# Mutating a minibinder against a Hikeshi-like protein

The target is a Hikeshi-like domain-containing protein from Stramenopiles, possibly a single domain of it: MAQTPVVPFGIVIEGRPLISEFRVVDATKAAVEVQYPVQVAELVFFLLPTSPLPPGTGAALYYSAPRFQNWEYIGAVEPAAPSAILRTGWPTDEALQQCPMVQLGVSIESLDTINNLKAAGSRDGDRRFFALQVARDLFRFISSFSTTQNTGEQELLVAPANVLDRWIARFEAKYARDPNFIFKPAD

The starting minibinder has 94 residues: EEVLIIRVRELRGALEEIFRRLDEEEEEEEDEEDEDDEIVRFMRLFARMLRRLQRRQARSRAKGGKAIIIDGEILILMALNDLFSRIFGRRAAQ

Here is the predicted structure of the unmutated complex.
Amino acid sequence: MAQTPVVPFGIVIEGRPLISEFRVVDATKAAVEVQYPVQVAELVFFLLPTSPLPPGTGAALYYSAPRFQNWEYIGAVEPAAPSAILRTGWPTDEALQQCPMVQLGVSIESLDTINNLKAAGSRDGDRRFFALQVARDLFRFISSFSTTQNTGEQELLVAPANVLDRWIARFEAKYARDPNFIFKPAD
Amino acid sequence: EEVLIIRVRELRGALEEIFRRLDEEEEEEEDEEDEDDEIVRFMRLFARMLRRLQRRQARSRAKGGKAIIIDGEILILMALNDLFSRIFGRRAAQ
């Protein structure tokens, strides 16, 4: 009897065979290799209707080029929106022009995580959502230095005058390590 | 040492107002075919809005010795403009 792992999702790339067989990495993660990524401008990521995900979860799709140190978000699906056409950005990515393959990774995540990822979108994600996350990071940073004062109808934060310089240096360092850090759950 | 005083109530609503204004300006100027990076266009719109708001707030001066009172909308725009220039503006400079 053949033992093929059955995953609740699949990928279609126009002109290529259906991708339905994945290497299962663990309970929440699976991977598959895609050849010649510069030829792939779009793909369809979808959930199988007969293989439901665990309640309260969705599936996020990422890619990574050799040496597979960094994973970039592509898109996500969930039971309420079980399929998506996703733009890869690969044909115009200078880092991928001489790259023979990438790994696609699927991660099963909570719907809260999926909603945050989808609101951020792909690499050209919603600039409004990105700016909101940046503003929230700034607010949290300022609050870590300041004493909030309530004087009637005004709440005031008091911070060092160079707080923006401090914040941008910290943000820039985190961004250099992980360009997607701002979209991950705060902790 | 100097300190910055920020009005919290204004900070909460400022981002929504920033994007409302940017959407209005973007609609007025997006009739041309544009090959610029969307990030670069975004940065130019932020910078234009920031200059406009700073001129409007020129009369809002700090009162007292070492305290600087800043409008939340100005603070957010300064942060976004500086961040975008440092992180994304390097592509335009090369």

The site combines a target strand, L156 to P160, with a helical surface running from charged R127 and R128 to hydrophobic F139, I142, W167 and F171. The binder pairs its own strand with the target's and brings three helices to the surface.

All structures and binding outcomes here are computed estimates, and none has been measured. Each step mutates the binder and compares the result with the working design, the best so far.

## Step 1: I5V+R90A

Binder strand residue I5 rests on target L156, while R90 has no lasting target contact. What does shortening both do?

Prediction: Affinity is expected to stay about the same. V5 still reaches L156, so isoleucine's extra carbon seems dispensable. Neither mutation is kept.

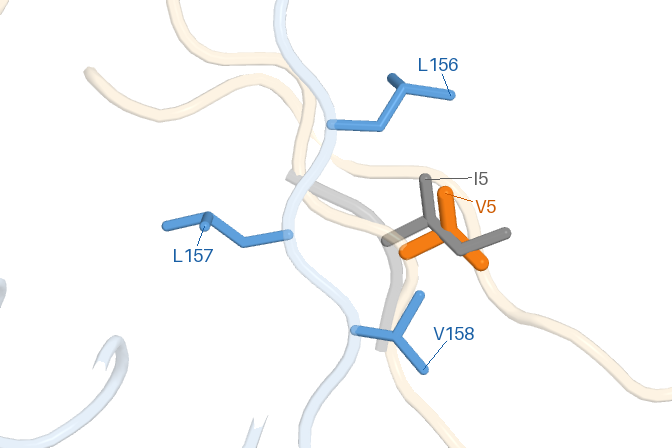
I5V beside target L156, L157 and V158, with the old side chain gray, the new one orange and target residues blue. Only one of the repeated predictions is pictured each time, with dashes for its possible hydrogen bonds; the text goes by what most predictions agree on, which may be fewer bonds.

## Step 2: D23L+L80F

D23 forms a salt bridge with target R128, and L80 lies against target V134. How do leucine and phenylalanine compare?

Prediction: The predicted effect is neutral, and the pair is set aside. L23 only grazes target D124 and R128, while F80 reaches A131 as well as V134. Added packing may offset the lost bridge, or neither may matter much.

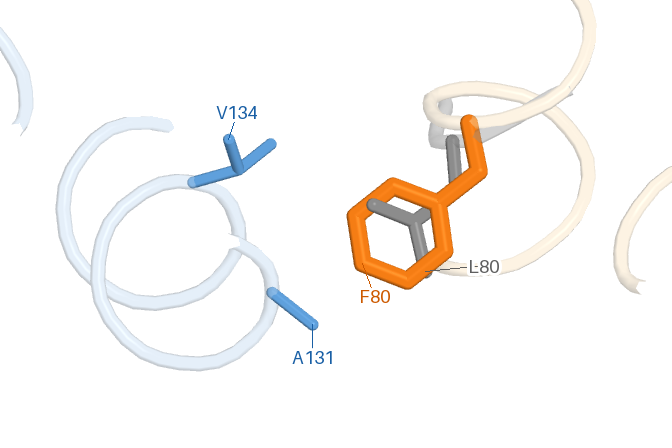
L80F with target A131 and V134.

## Step 3: E26K+F88V

E26 pairs with target R127, and F88 sits against target F130 and Y175. What follows from reversing the charge and removing the ring?

Prediction: Little change in affinity is expected. K26 finds a new partner in target D124, suggesting that this mixed-charge patch accepts either sign. V88 loses steady contact, though binder L11 gains target A135 and R136. The working design stands.

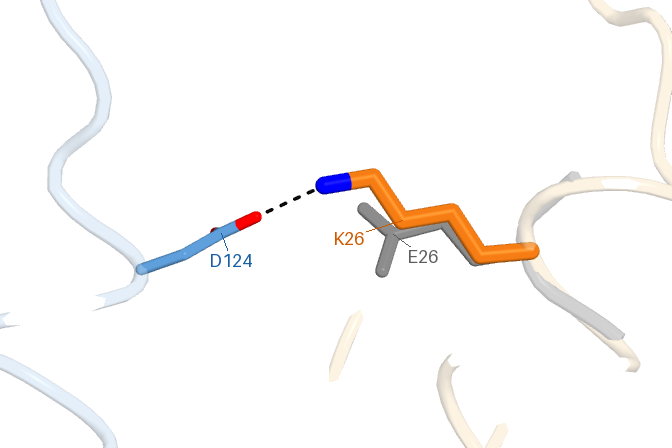
E26K near target D124, with the old binder laid onto the new pose.

## Step 4: I6M+R9Y

I6 touches target I142 and shares a backbone hydrogen bond with L157. R9 hydrogen-bonds to the backbone of target E153. How do methionine and tyrosine fare?

Prediction: The pair is expected to reduce affinity and is dropped. Its position on the target is uncertain. Methionine favors strands less than isoleucine does, and tyrosine may miss arginine's hydrogen bond, but either explanation is tentative.

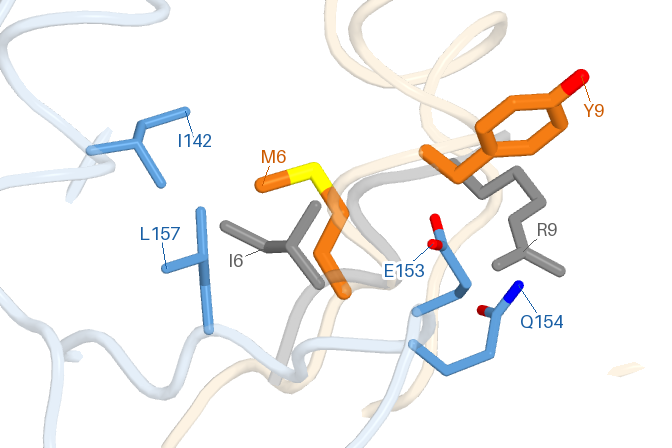
I6M+R9Y with target I142, E153, Q154 and L157.

## Step 5: V8R+F42L

V8 nestles against target E155, L156 and L157, with a backbone hydrogen bond to E155. F42 leans on target R127. What happens with arginine and leucine here?

Prediction: Predicted affinity is roughly unchanged, although the variant cannot be placed reliably, so contacts offer no explanation. Neither mutation is adopted.

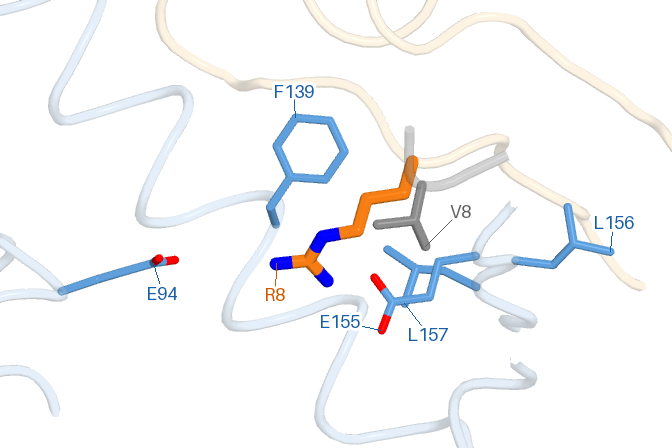
V8R with target F139, E155, L156 and L157.

## Step 6: R7N+A79G

R7 lies along target L156, and A79, in the third helix, meets target L138 and W167. What do two smaller residues do?

Prediction: The predicted effect is strongly positive, and this becomes the working design. N7 only brushes target Q154 to L156, and G79 makes faint contact with L138, L164 and W167. Elsewhere, binder L4 gains target A161, L15 shifts from L132 to F139, and F19 gains A135, while L83 loses V134.

Removing bulk may let the binder settle differently against the hydrophobic surface. The two mutations arrive together, so neither can take the credit alone.

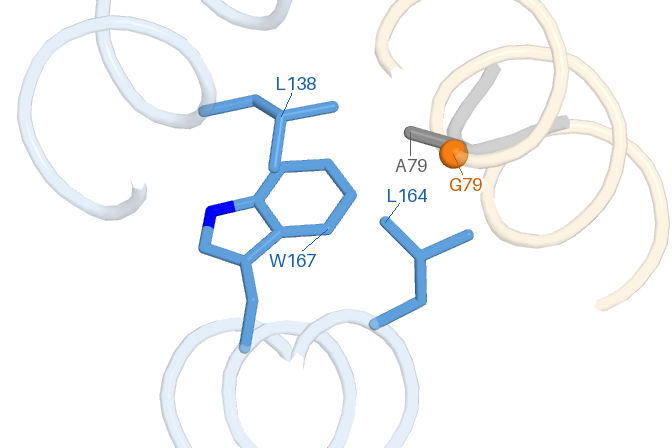
A79G with target L138, L164 and W167.

## Step 7: L83I+R86G

L83 fits against target W167, I168 and F171, and R86 also touches I168. How does the helix respond to isoleucine and glycine?

Prediction: A large loss of affinity is expected, with no dependable binding geometry, and the pair is discarded. Isoleucine branches near the backbone and may fit this patch poorly. Glycine removes a contacting side chain and could loosen the helix.

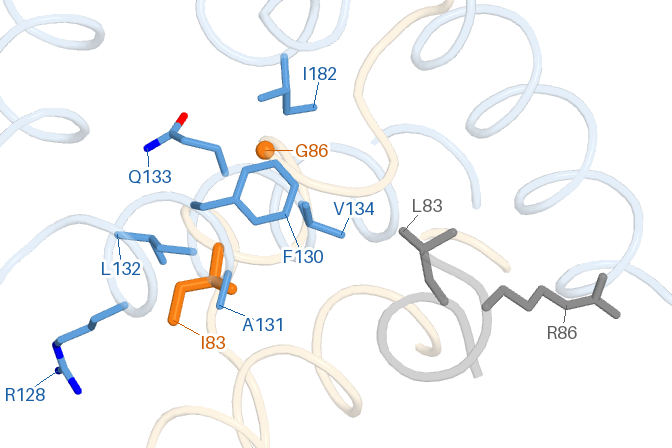
L83I+R86G laid onto the earlier design's pose, with target residues including F130, A131 and V134.

## Step 8: L22Y+F42L

L22 hardly reaches target R128, while F42 rests on target R127. What comes of adding one aromatic ring and removing another?

Prediction: This pair is expected to enhance affinity and joins the working design. Y22 now lies against R128, and L42 keeps the R127 contact. Binder I6 also gains packing with target L157, and E26 bridges to R127, though it sits near the like-charged D124.

An aromatic ring suits arginine's flat, charged end, which makes Y22 a plausible contributor. F42L also appeared in the neutral step 5, but with a different partner and background, so its share is unresolved.

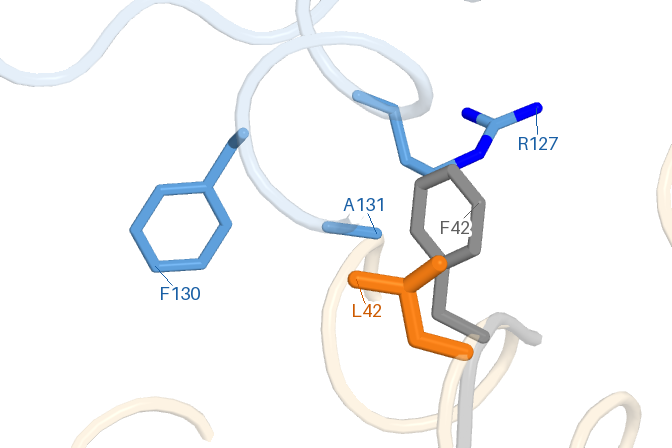
F42L with target R127, F130 and A131, with the old binder laid onto the new pose.

## Step 9: L11I+L83Y

L11 contacts target F139 and I142, and L83 contacts target W167, I168 and F171. What if these leucines become isoleucine and tyrosine?

Prediction: The predicted effect is strongly negative, and no convincing pose emerges. Tyrosine brings bulk and a hydroxyl to a greasy patch. Together with step 7, this suggests that position 83 prefers leucine's shape, although L11I could also be responsible. Both leucines stay.

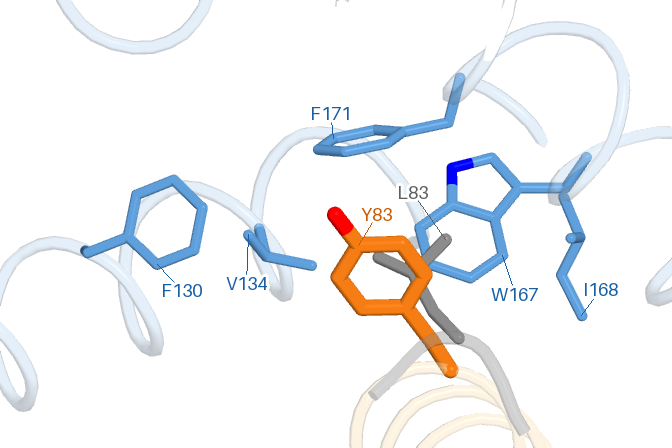
L83Y with target F130, V134, W167, I168 and F171.

## Step 10: V8H+F46I

V8 adjoins target E155 to L157, and F46 in the second helix touches target A131. How do histidine and isoleucine perform?

Prediction: Affinity is expected to fall, so the pair is left behind. H8 keeps the backbone bond, adds hydrogen bonds to target S143 and E155, and reaches F139. However, I46 has no stable target contact, and binder F88 loses target Y175. The lost aromatic packing may outweigh the new polar bonds, or histidine itself may fit awkwardly.

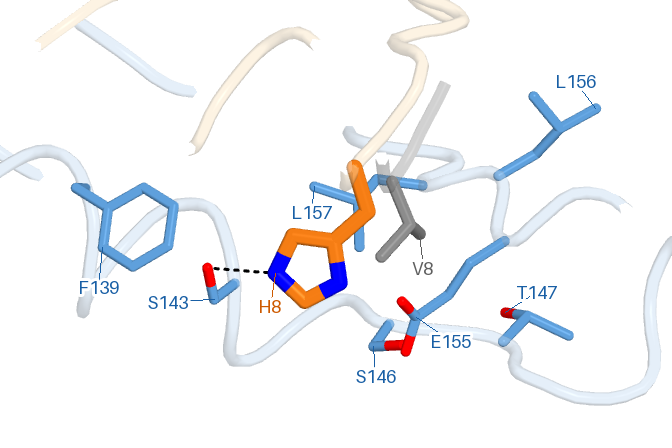
V8H with target F139, S143, E155, L156 and L157.

## Step 11: V8N+E38Q

V8 holds its backbone bond to target E155, while E38 forms salt bridges with target R123 and R127. What do two neutral amides change?

Prediction: No appreciable shift in affinity is expected, and the working design remains. N8 preserves the backbone bond and adds another hydrogen bond to E155. Q38 merely skims target G125 and R127. Its lost bridges may be worth little at the water-exposed edge, or N8 may compensate.

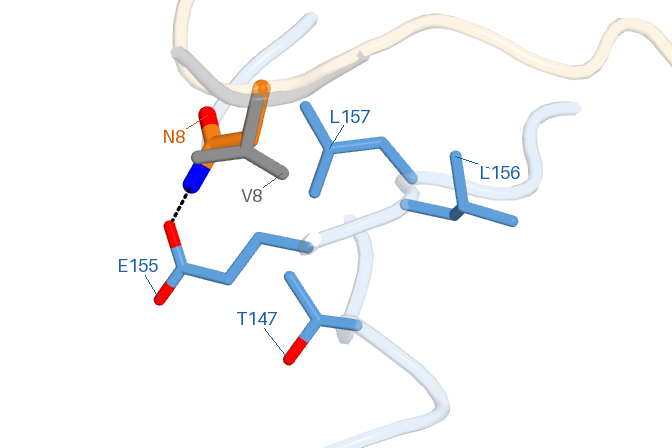
V8N with target T147, E155, L156 and L157.

## Step 12: L15I+L42I

L15 sits against target A135, R136 and F139, and L42 against target R127. Does moving each side chain's branch point matter?

Prediction: The predicted effect is negligible. Both isoleucines retain the leucines' partners, suggesting some freedom of shape at these positions. Binder R86 switches its salt bridge from target D165 to E172. The mutations are not retained.

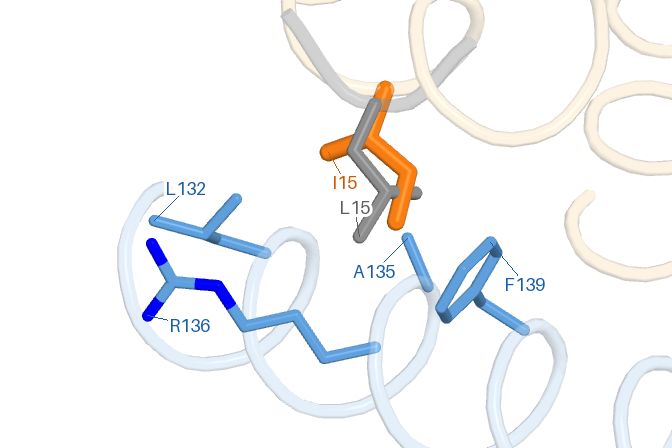
L15I with target L132, A135, R136 and F139.

## Step 13: V8K+I87L

V8 lies beside the acidic target E155, and I87 touches target E172. What do lysine and leucine bring?

Prediction: Expected affinity holds about level, so the working design is unchanged. K8 forms a salt bridge with E155 and keeps the backbone bond, while L87 moves to target Y175. Binder E26 and E38 lose their bridges to target R127, so gains and losses may cancel.

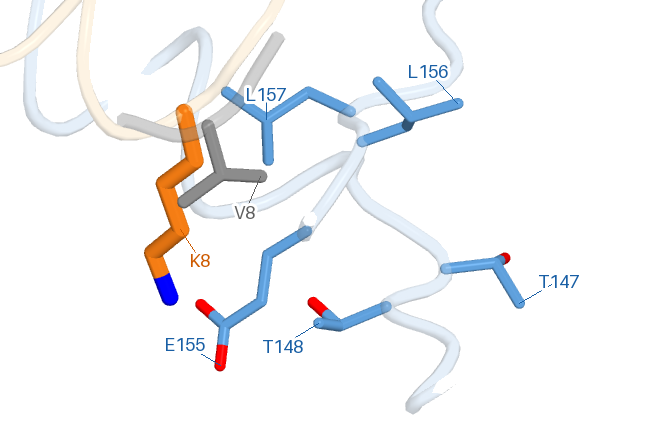
V8K with target T147, T148, E155, L156 and L157.

## Step 14: L15E+E27R

L15 contacts target A135, R136 and F139, whereas E27 has no consistent partner. What happens when one gains a charge and the other reverses its own?

Prediction: The outcome is predicted to be neutral. E15 gives up A135 and F139, but touches target L132 and forms a salt bridge with R136, which may repay the lost hydrophobic contact. R27 remains unengaged. Neither is carried forward.

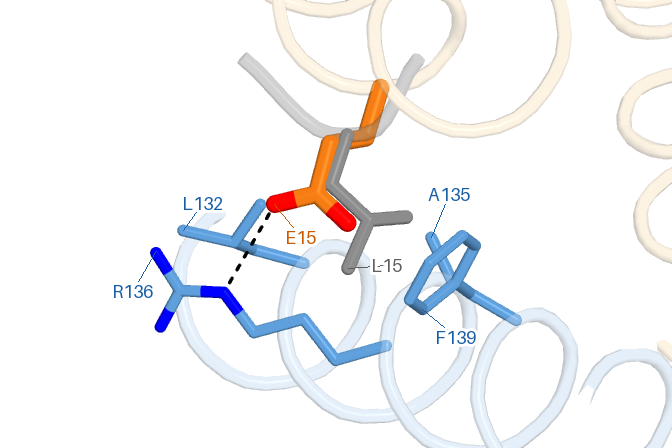
L15E with target L132, A135, R136 and F139.

## Step 15: E27K+R86F

E27 makes no regular target contact, while R86 bridges to target D165 and rests on I168. How do lysine and phenylalanine compare?

Prediction: These mutations are expected to reduce affinity sharply and are dropped. The modelled placement is unreliable. Since a positive charge at 27 was tolerated in step 14, suspicion falls on R86F. Like glycine in step 7, phenylalanine cannot pair with the nearby target acids.

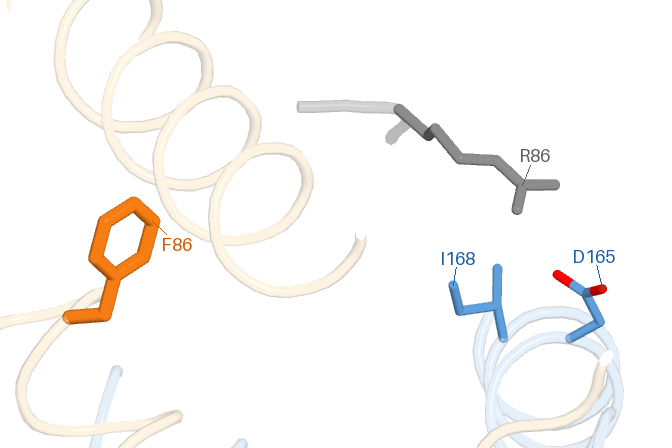
R86F laid onto the earlier design's pose, with target D165 and I168.

## Step 16: N7S+R41L

N7 lightly touches target Q154 to L156. R41 lies against target R127 despite their matching charges. What do serine and leucine do?

Prediction: The predicted effect is large and negative, leaving no trustworthy pose. The earlier contacts do not explain this, since N7 touched little and R41L removes a possible repulsion. N7 and R41 remain.

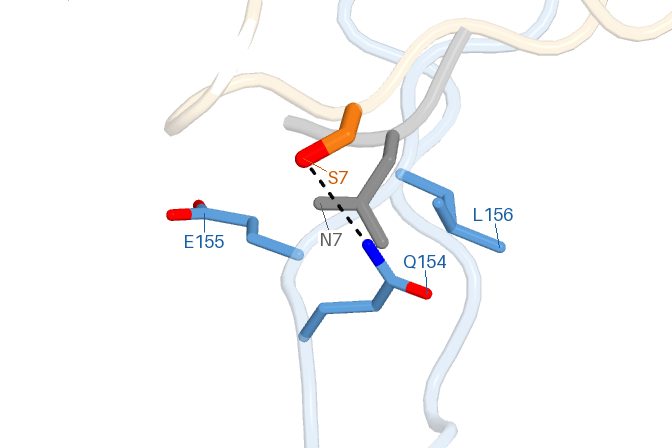
N7S with target Q154, E155 and L156.

## Step 17: V3M+L80P

V3 in the binder strand meets target V158, and L80 in the third helix meets target V134 and A135. What follows with methionine and proline?

Prediction: A steep drop in affinity is expected, and the binding arrangement is uncertain. Proline lacks the backbone hydrogen a helix needs, so it may distort a position that tolerated phenylalanine in step 2. V3M could contribute too. The pair is discarded.

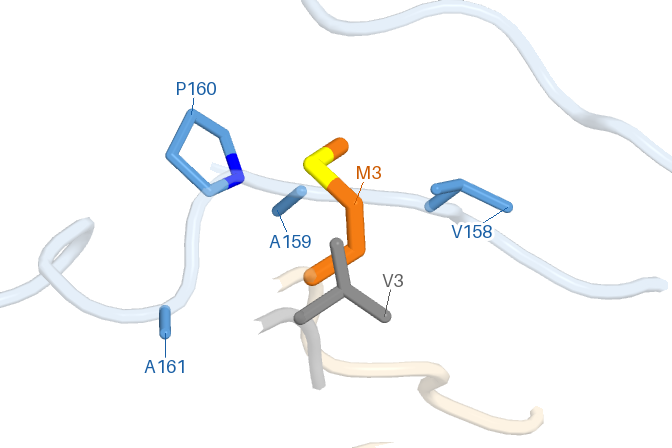
V3M with target V158, A159, P160 and A161.

## The final design

The best design comes from step 8 and carries R7N+L22Y+F42L+A79G: EEVLIINVRELRGALEEIFRRYDEEEEEEEDEEDEDDEIVRLMRLFARMLRRLQRRQARSRAKGGKAIIIDGEILILMGLNDLFSRIFGRRAAQ

Its interface is modelled with confidence, and its predicted binding is far stronger than the starting design's.

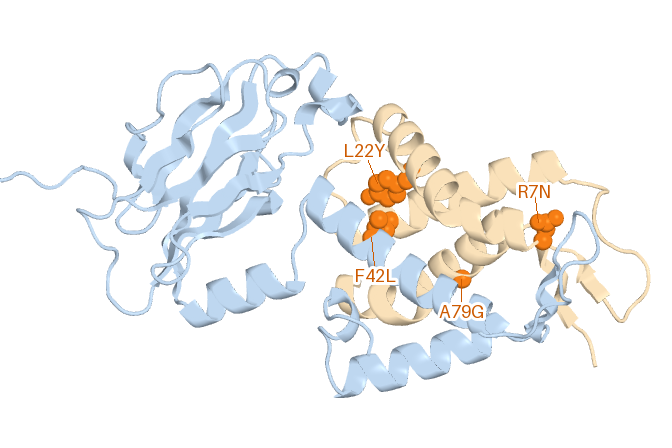
The final complex, with the target pale blue, the binder pale orange and side chains that differ from the start as orange spheres.

## What this target wants

The predictions favor a binder whose backbone at positions 2, 4, 6 and 8 hydrogen-bonds to target A161, A159, L157 and E155, with branched hydrophobic residues at 3, 5 and 6. Position 8 can accept polar side chains.

Across the target helices, they favor hydrophobic coverage: binder L11, L15 and F19 along target A131 to I142, L75 and L80 near I142 and V134, and L83 against W167, I168 and F171. Binder F46, F84 and F88 add aromatic packing. Small G79, together with N7, accompanies the largest predicted gain.

At the charged edges, the favored design places Y22 and L42 against target R128 and R127, and R86 near target D165. The acids at binder 23, 26 and 38 form salt bridges but appear more replaceable.

The predictions argue against proline at 80, replacing L83 or R86, and the combinations I6M+R9Y, V8H+F46I and N7S+R41L. Because every mutation came with a partner, these single-position preferences remain inferences.